The target is tubulin-specific chaperone A from Percomorphaceae: MREAVHSGLCLSLPLTTIRLLPVVERRLAKEESTYKTEAKEQEEKIERMKAEAGDEYVIKKQMEVLQESKMMIHDSHRRLVTAHSALVQILETEEDLNESEEYKEAKNILDSLKSVM

The starting binder is a nanobody, numbered sequentially along its chain: DVQLVESGGGLVQPGGSLRLSCAASGRIIRTLYMGWFRQAPGKEREFVVAIVDGIIIEDAVSLEGRFTISRDNAKNTVYLQINSLRPEDTAVYYCASGGRVLNPDGSGSVHRHYWGQGTLVTVSS

Predicted starting complex, target first:
Amino acid sequence: MREAVHSGLCLSLPLTTIRLLPVVERRLAKEESTYKTEAKEQEEKIERMKAEAGDEYVIKKQMEVLQESKMMIHDSHRRLVTAHSALVQILETEEDLNESEEYKEAKNILDSLKSVM
Amino acid sequence: DVQLVESGGGLVQPGGSLRLSCAASGRIIRTLYMGWFRQAPGKEREFVVAIVDGIIIEDAVSLEGRFTISRDNAKNTVYLQINSLRPEDTAVYYCASGGRVLNPDGSGSVHRHYWGQGTLVTVSS
């Protein structure tokens, strides 16, 4: 997985972390959402195949794909919770940076992602 | 006490390649990120690339595909493969890391950030 940021002048390591970690959180939230959508679509596909008396072997293979998507949902969520917790702790530790634009943006992203946790 | 030890720098001709290594040691509970910065002569230190929880975040300018980061979690080591080296890549390359570490006095843990000493890469014709 790859993300790009605009670099400017080198920030301190705390500010760099505060700038980068929200990128990770947003990516993980998007991945979780994408896998949820894929799983829902796969469930609907499987139900249509069953209603049309589809090949049991093909249906079984599609169910295996569905299970993989569900595992990816759980993996993405677990990683999101970990990244979220790390961001909370870093913002608490670096409270002296609270006037920086990076800190304010990170706080906003942290707050916007609480509902997904 | 966490230490970052870089290696792999040296003198190389344009078009060459180098692989930099950075090994982290110490009482680390959880590594949040490891990454690379560089400082060319007379310039400010600039961000190059990092791995944050398995996600690679790179400077937009360096998206030319010449810089490849990888991590060996078992060795707590990060690598930077630099290909097609150019004179403008001449810089001191610094490893950086952050994560949860044990306090030396046993009073729990805290989030810390660390720099390595740097390894010099010189690209000259």
């Amino acid at each position: 997985m790859r993300e790009a940021v605009h670099s400017g002048l080198c920030l301190s390591l705390p500010l760099t972390t505060i700038r980068l970690l929200p990128v990770v959180e947003r990516r993980l939230a998007k991945e979780e959402s994408t896998y949820k959508t894929e799983a829902k679509e796969q469930e609907e596909k499987i139900e249509r195949m069953k209603a049309e008396a589809g090949d049991e072997y093909v249906i079984k293979k599609q169910m295996e794909v569905l299970q993989e998507s569900k595992m990816m949902i759980h993996d993405s969520h677990r990683r999101l919770v970990t990244a979220h917790s790390a961001l909370v702790q870093i913002l608490e530790t670096e409270e002296d940076l609270n006037e920086s634009e990076e800190y304010k943006e990170a706080k906003n992203i942290l707050d916007s992602l609480k509902s997904v946790m | 006490d966490v230490q970052l030890v870089e290696s792999g720098g040296g003198l190389v001709q344009p078009g060459g390649s180098l692989r930099l290594s950075c090994a982290a040691s110490g009482r680390i509970i959880r590594t949040l990120y490891m990454g690379w910065f560089r400082q060319a002569p007379g310039k400010e230190r600039e961000f190059v690339v990092a791995i944050v929880d398995g996600i690679i975040i790179e400077d937009a300018v360096s998206l030319e595909g010449r810089f490849t980061i990888s991590r060996d979690n078992a060795k707590n080591t990060v690598y930077l493969q630099i290909n097609s080296l150019r004179p403008e890549d001449t810089a001191v390359y610094y490893c950086a890391s952050g994560g949860r570490v044990l306090n030396p006095d046993g009073s729990g843990s805290v989030h810390r950030h660390y720099w390595g000493q740097g390894t010099l890469v010189t690209v000259s014709s």

All structures and binding outcomes here are predictions, with no measurements behind them.

Q: What does I57D, in the binder's CDR2, do to the starting design?

A: Predicted binding is far weaker. Ile57 lies against target Val5, Leu20 and Val23, whereas the Asp57 variant cannot be placed reliably. Burying a carboxylate among these hydrophobic side chains is probably costly. The starting design remains the running best.

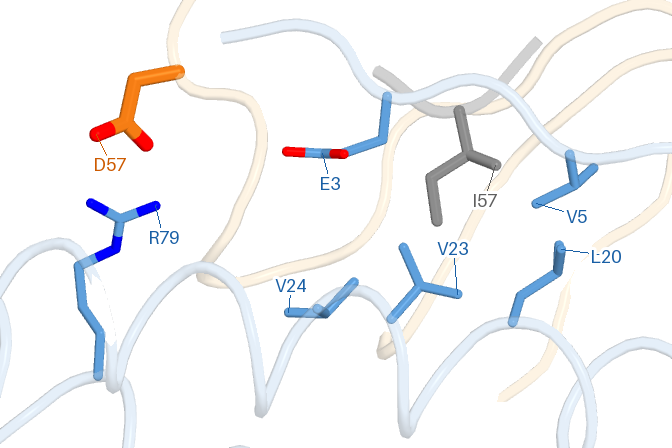
I57D overlaid on the earlier pose, with the old side chain gray, the new one orange, and target Glu3, Val5, Leu20, Val23, Val24 and Arg79 blue. Throughout, dashed lines are the polar contacts of just the one model drawn; some don't hold up in repeat predictions, and the text doesn't count them.

Q: How does G98L, in CDR3, fare?

A: Predicted affinity is higher, and this variant becomes the running best. Gly98 has no consistent partner, while Leu98 grazes target Thr17, Leu21, Ala86 and Ile90. The binder shifts, and its Tyr33 gains a hydrogen bond to target Thr17 and contact with Leu20, although its Arg30 nears the target's similarly charged Arg78. The benefit may come from this reseating as much as from leucine's own light contacts.

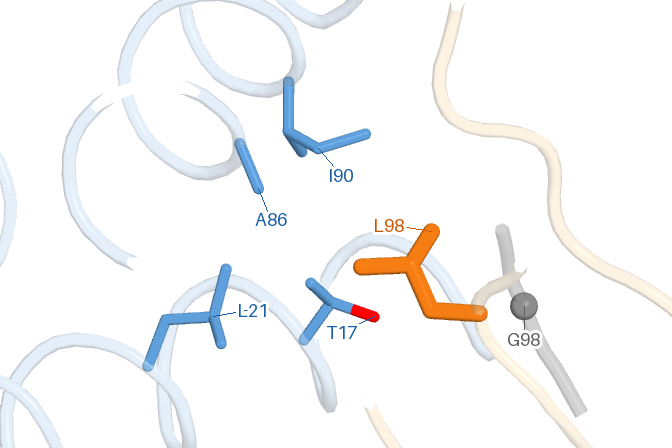
G98L with target Thr17, Leu21, Ala86 and Ile90.

Q: What follows from combining I56M and D59H in CDR2 with L98F and Y114R in CDR3?

A: Computed binding goes down sharply, so none is kept. Position 56 moves from the target's first three residues to Val24 and Arg27, and Phe98 rests on target Thr17. His59 loses the contact with target Ser7, and Arg114 the faint one with Leu13. As the binder shifts, its Leu32, Glu46 and Ile55 also lose contacts. No single mutation can be blamed.

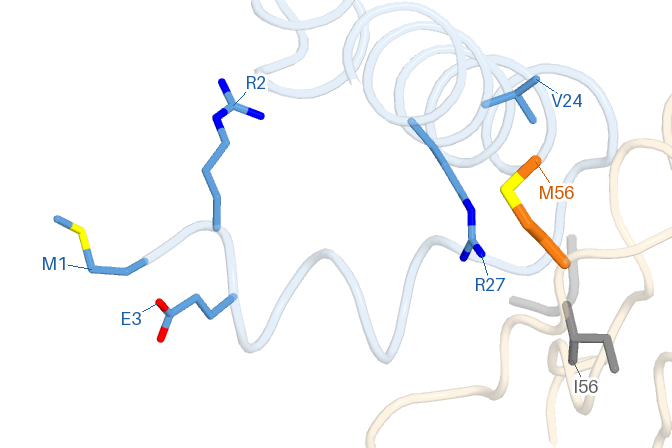
I56M with target Met1, Arg2, Glu3, Val24 and Arg27.

Q: What about R30Y and L32R in CDR1, together with I56Q and D59N in CDR2?

A: This set is expected to hurt badly and is dropped. No reliable binding arrangement emerges, so the new contacts are unknown. In the running best, Leu32 sits against target Leu21, Asp59 meets Ser7 and Ile56 skims the target's N-terminus. A charge beside Leu21 is one plausible problem, but it is not tested alone.

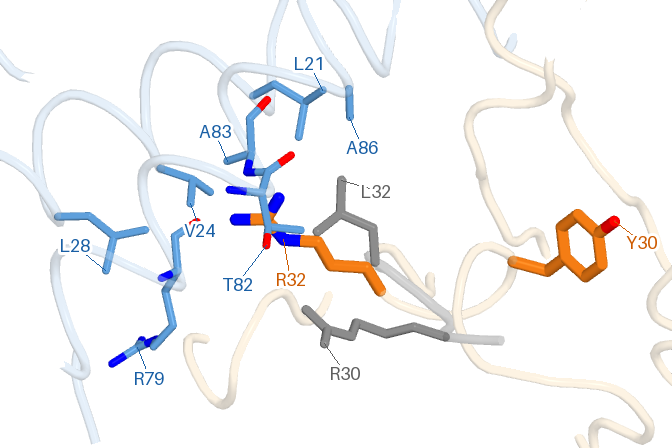
L32R and R30Y overlaid on the earlier pose, with target Leu21, Val24, Leu28, Arg79, Thr82, Ala83 and Ala86.

Q: How does Y114S, in CDR3, compare with the running best?

A: Predicted affinity is about the same, and Tyr114 stays. Tyrosine and serine both only brush target Leu13, suggesting that the ring contributes little. Binder His111 gains contact with target Gln89, to no evident benefit.

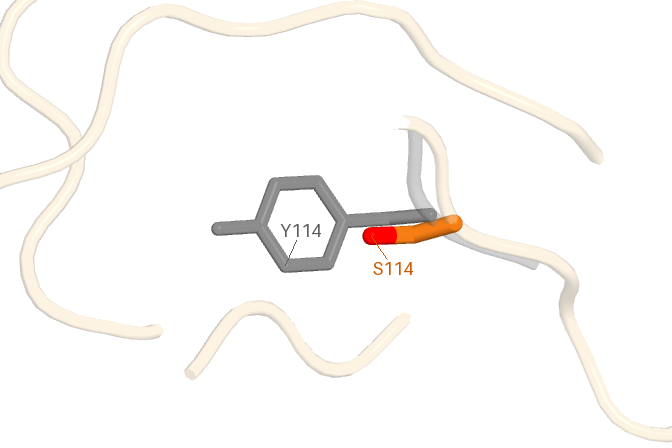
Y114S, with no target residue near enough to draw.

Q: What happens when E58D shortens an acidic side chain in CDR2?

A: Computed binding holds level, so the mutation is not adopted. Glu58 lightly touches target Glu3, Ala4 and Val5. Asp58 forms a salt bridge with target Arg2 and backbone hydrogen bonds with Glu3 and Val5, while binder Glu46 loses target Leu9. Extra bonds to this end of the target seem to be worth little.

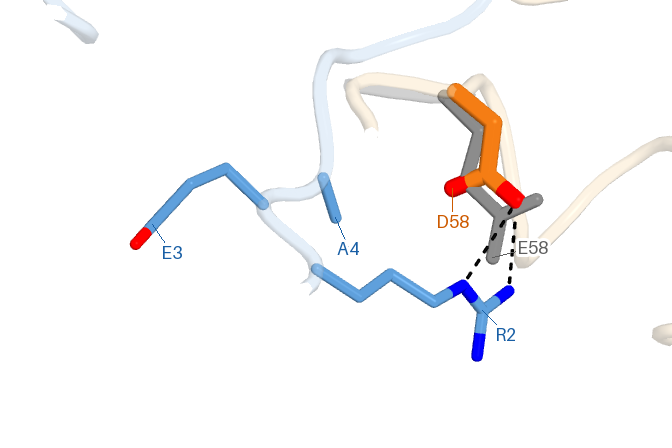
E58D with target Arg2, Glu3 and Ala4.

Q: What does the charge reversal R30E do in CDR1?

A: It leaves predicted binding essentially unchanged, and Arg30 stays. Arg30 lies near target Arg78, whereas Glu30 just reaches target Thr82. The repulsion between the arginines is presumably mild, perhaps because water screens it.

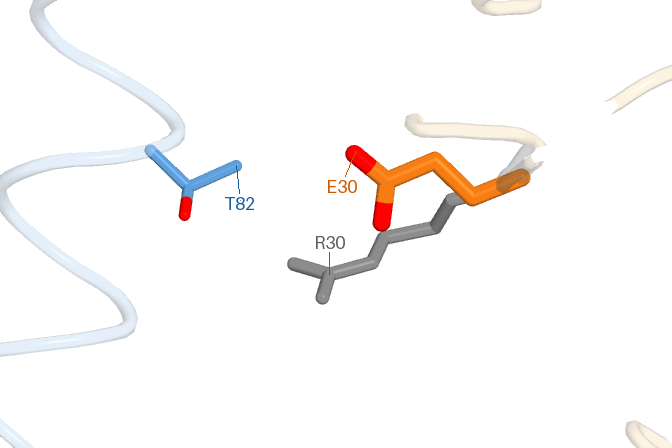
R30E with target Thr82.

Q: How does a variant with V52I, I55Y and I56L in CDR2 and H113I in CDR3 perform?

A: Predicted affinity is lower, and the running best stands. On the target, Ile52 adds contact with Leu20, Tyr55 reaches Met1 and hydrogen-bonds to Glu31, and Leu56 pairs with the backbone of Met1 and Glu3. Ile113 gains target Ile90 but lacks histidine's hydrogen bond to Thr17. Binder Tyr33 and Ile57 also lose target Leu20 and Val23, respectively. These losses may outweigh the gains, though the mutations' effects cannot be separated.

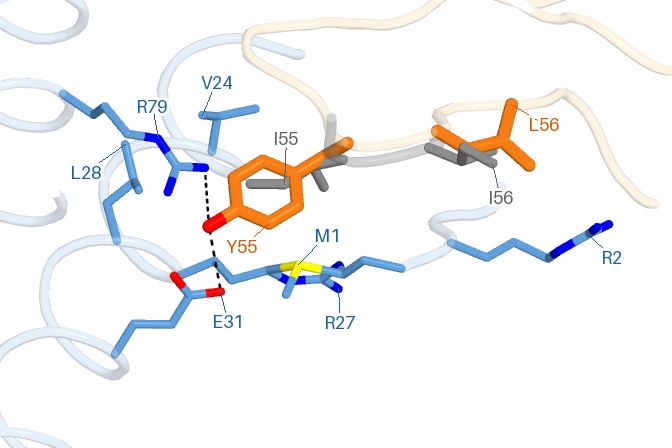
I55Y and I56L with target Met1, Arg2, Val24, Arg27, Leu28, Glu31 and Arg79.

Q: What results from Y33F in CDR1 plus L98P, V110T and H111F in CDR3?

A: Computed binding goes down, and the set is discarded. Phe33 keeps tyrosine's packing but cannot hydrogen-bond to target Thr17. Phe111 lies against target Ala86, Gln89 and Ile90, without histidine's hydrogen bonds to Gln89. Pro98 contacts target Thr17, and Thr110 has no steady partner. Either the missing hydrogen bonds or proline's constraint on the backbone could contribute.

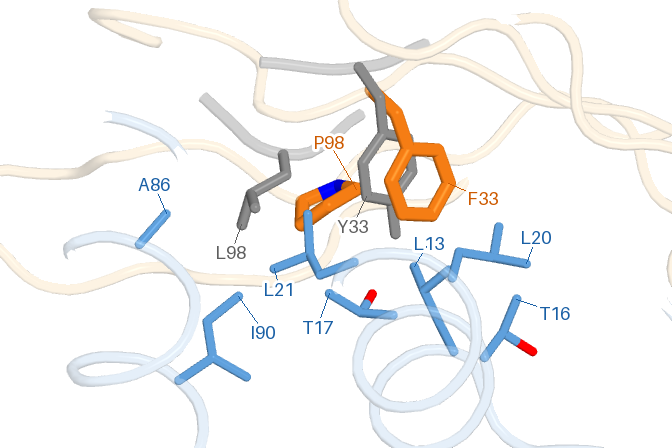
Y33F and L98P with target Leu13, Thr16, Thr17, Leu20, Leu21, Ala86 and Ile90.

Q: What is the effect of I56V in CDR2?

A: It is expected neither to help nor to hurt, so Ile56 stays. Isoleucine only skims the target's first three residues, while Val56 makes backbone hydrogen bonds with Met1 and Glu3 and leans on Arg2. As with E58D, closer contact here brings no apparent reward.

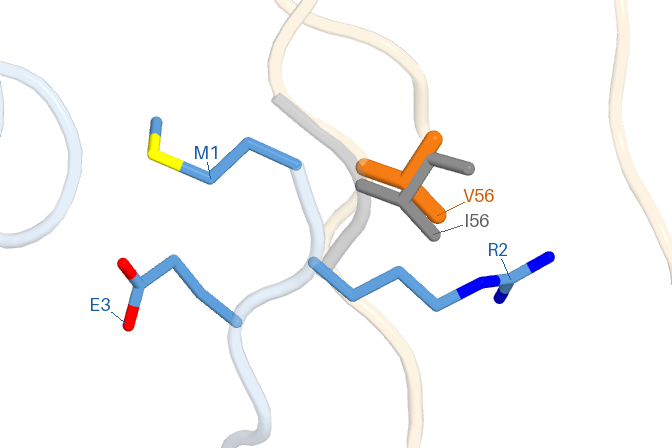
I56V with target Met1, Arg2 and Glu3.

Q: How does D53A, in CDR2, turn out?

A: Predicted binding is stronger, and D53A joins G98L in the running best. Ala53 gives up aspartate's salt bridge and packing with target Arg79 but keeps the backbone hydrogen bond. Among other adjustments, binder Ile57 gains target Val24, binder Ala60 pairs with the backbone of target Val5, and binder Tyr33 loses target Leu20. The salt bridge may not have repaid the cost of stripping water from aspartate beside a hydrophobic surface.

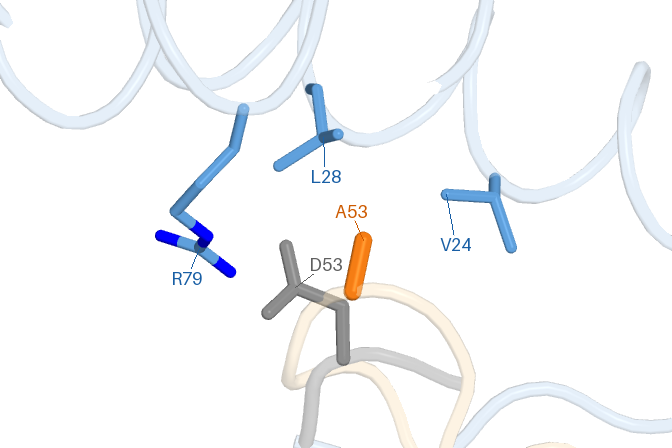
D53A with target Val24, Leu28 and Arg79.

Q: What comes of A53L and E58N in CDR2 with H111Y and Y114F in CDR3?

A: Computed binding goes up, and all four are carried forward. Leu53 retains the backbone bond to target Arg79 and adds packing against Thr82 and Ala83. Tyr111 keeps histidine's contact with target Ala86 and backbone bond to Gln89, and now also rests against Gln89. Phe114, like tyrosine, hardly reaches target Leu13. Asn58 loses the salt bridge to target Arg2, and both it and binder Ile56 give up their backbone bonds to the target's N-terminus. Binder Tyr33 regains target Leu20, while binder Leu32 loosens from Leu21. Better packing by Leu53 and Tyr111 is a plausible explanation, but neither mutation is isolated.

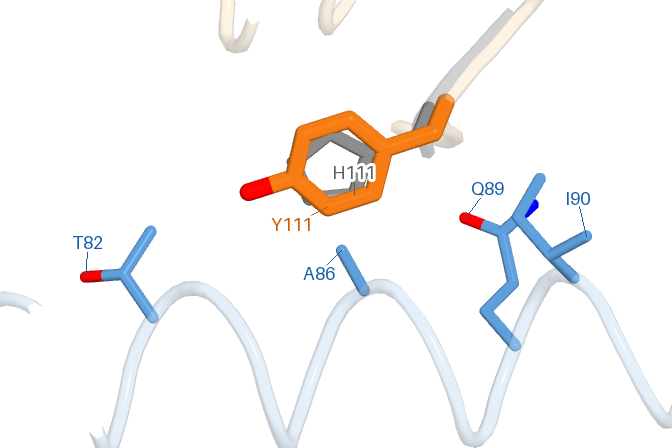
H111Y with target Thr82, Ala86, Gln89 and Ile90.

Q: What does V110Y do in CDR3?

A: Predicted affinity scarcely moves, and Val110 stays. Both side chains only graze target Gln89, so the larger one apparently finds nothing more to grip.

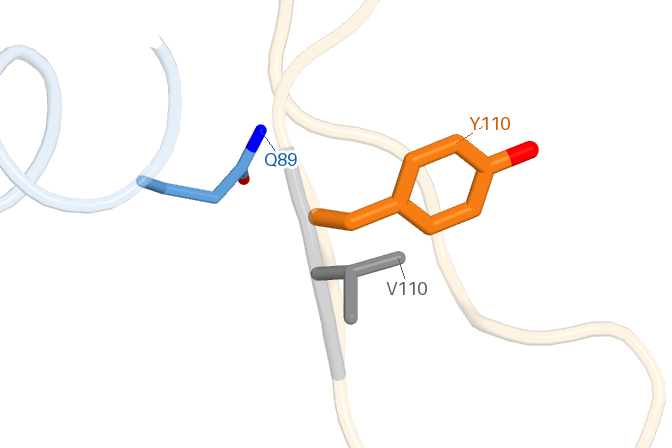
V110Y with target Gln89.

Q: How do L32I in CDR1, V52F and I57T in CDR2, and Y111G in CDR3 fare together?

A: Predicted binding is much weaker, and none is retained. Ile32, like leucine, makes only slight contact. Phe52 extends from target Val24 to Leu20 and Leu21, but Thr57 loses Val23 and merely brushes Leu20 and Val24. Gly111 keeps the backbone bond to target Gln89 without the ring's packing. The binder shifts, and its Tyr33 and His113 lose contacts. The result fits a need for a hydrophobic residue at 57, as I57D suggests, though the other mutations may share responsibility.

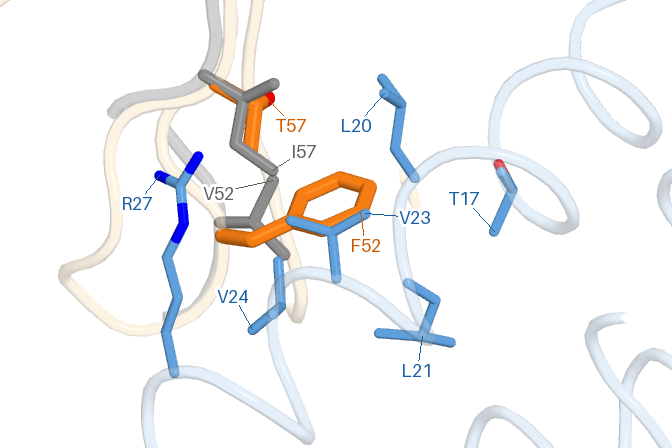
V52F and I57T with target Thr17, Leu20, Leu21, Val23, Val24 and Arg27.

Q: What about V110F, in CDR3?

A: There is no clear change in computed binding, so Val110 remains. Like valine and tyrosine, phenylalanine only just meets target Gln89, which suggests a peripheral position.

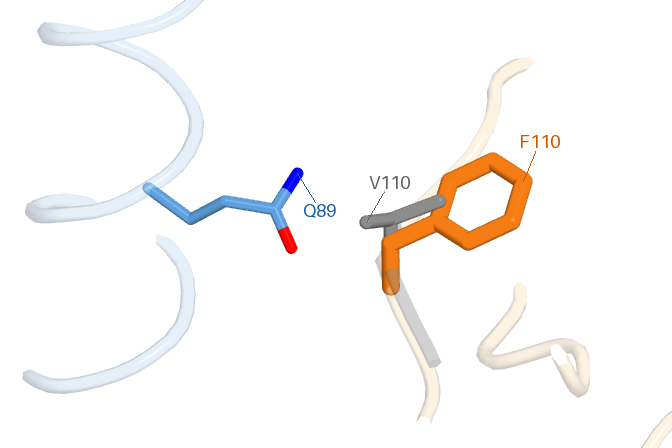
V110F with target Gln89.

Q: What happens with L53K in CDR2?

A: Predicted affinity is far lower, and Leu53 stays. The binder adopts a different orientation, in which Lys53 hydrogen-bonds to target Ser85 and Gln89 and touches Ala86, replacing leucine's contacts with Arg79, Thr82 and Ala83. A positive charge probably fits poorly beside target Arg79. Together with D53A, this points to a preference for an uncharged side chain here.

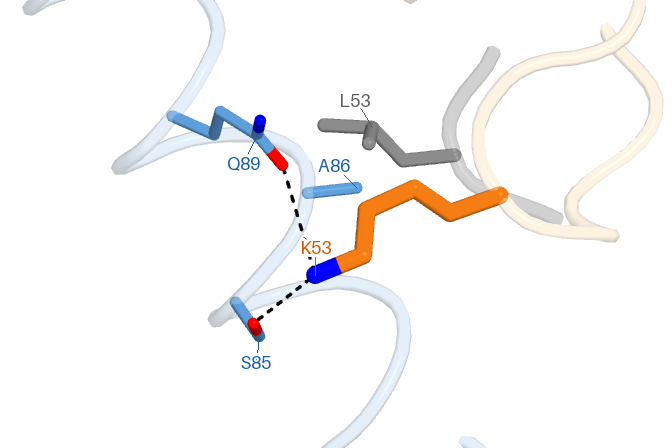
L53K with target Ser85, Ala86 and Gln89, the old binder overlaid on the new pose.

Q: How does Y33W, in CDR1, compare?

A: Predicted binding is about as strong as before, and Tyr33 is kept. Trp33 preserves the hydrogen bond to target Thr17 and the contact with Leu20, and reaches Leu13 and Thr16. Elsewhere, binder Arg100 gains a hydrogen bond to target Gln89 as binder Tyr111 loses its own. Either aromatic hydrogen-bond donor seems to serve.

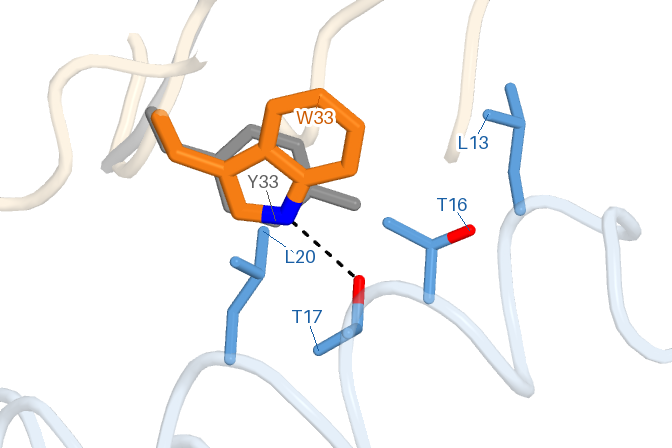
Y33W with target Leu13, Thr16, Thr17 and Leu20.

Q: What does L98G, which restores the original CDR3 residue, do in the running best?

A: The reversal is expected to hurt, so Leu98 stays. Glycine loses the light contacts with target Thr17, Leu21 and Ile90, and the binder sits differently. This agrees with G98L and suggests that leucine helps set the binder's orientation.

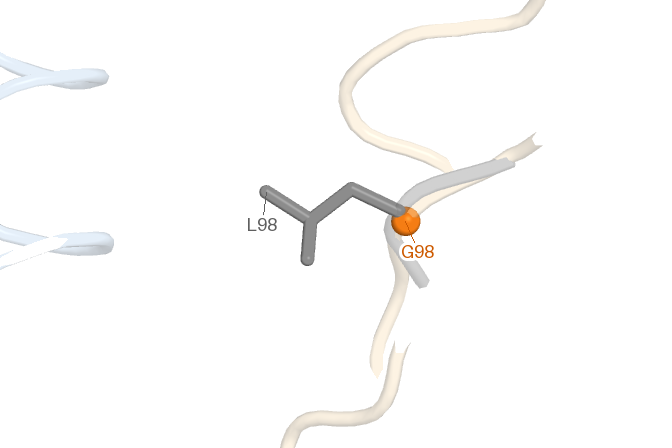
L98G with the old binder overlaid on the new pose and no target residue near enough to draw.

The best design overall carries D53L, E58N, G98L, H111Y and Y114F. Its predicted binding is far stronger than the starting design's, and its interface is modelled with confidence.

Its sequence is: DVQLVESGGGLVQPGGSLRLSCAASGRIIRTLYMGWFRQAPGKEREFVVAIVLGIIINDAVSLEGRFTISRDNAKNTVYLQINSLRPEDTAVYYCASLGRVLNPDGSGSVYRHFWGQGTLVTVSS

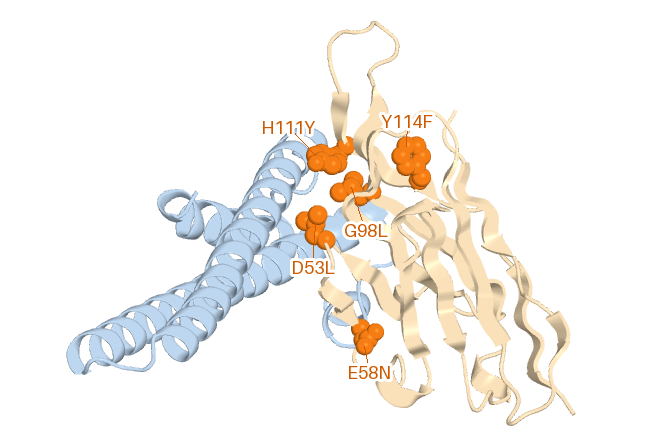
The whole final complex, with the target pale blue, the binder pale orange and side chains that differ from the start as orange spheres.

The predictions favor a binder that covers the target's largely hydrophobic helical surface, from Leu13 to Leu28 and from Arg79 to Ile90. Binder Phe37, Ala96 and Trp115 gather around target Leu13, while binder Phe47, Val52, Ile55 and Ile57 cover the stretch from Leu20 to Leu28. Binder Tyr33 and His113 combine packing with hydrogen bonds to target Thr17, and tryptophan also serves at 33. Position 57 appears to need a hydrophobic side chain, 53 a nonpolar one such as alanine or leucine, and 98 leucine over glycine. Tyrosine at 111 fits against target Ala86 and Gln89, though its support comes only from combined mutations.

The clearest things to avoid are aspartate at binder position 57, lysine at 53 and glycine at 98. Variants that remove a hydrogen bond to target Thr17 also have lower predicted affinity, although each carries other mutations. Extra bonds to the target's N-terminus, and the single mutations tried at binder positions 30, 110 and 114, leave computed binding much the same.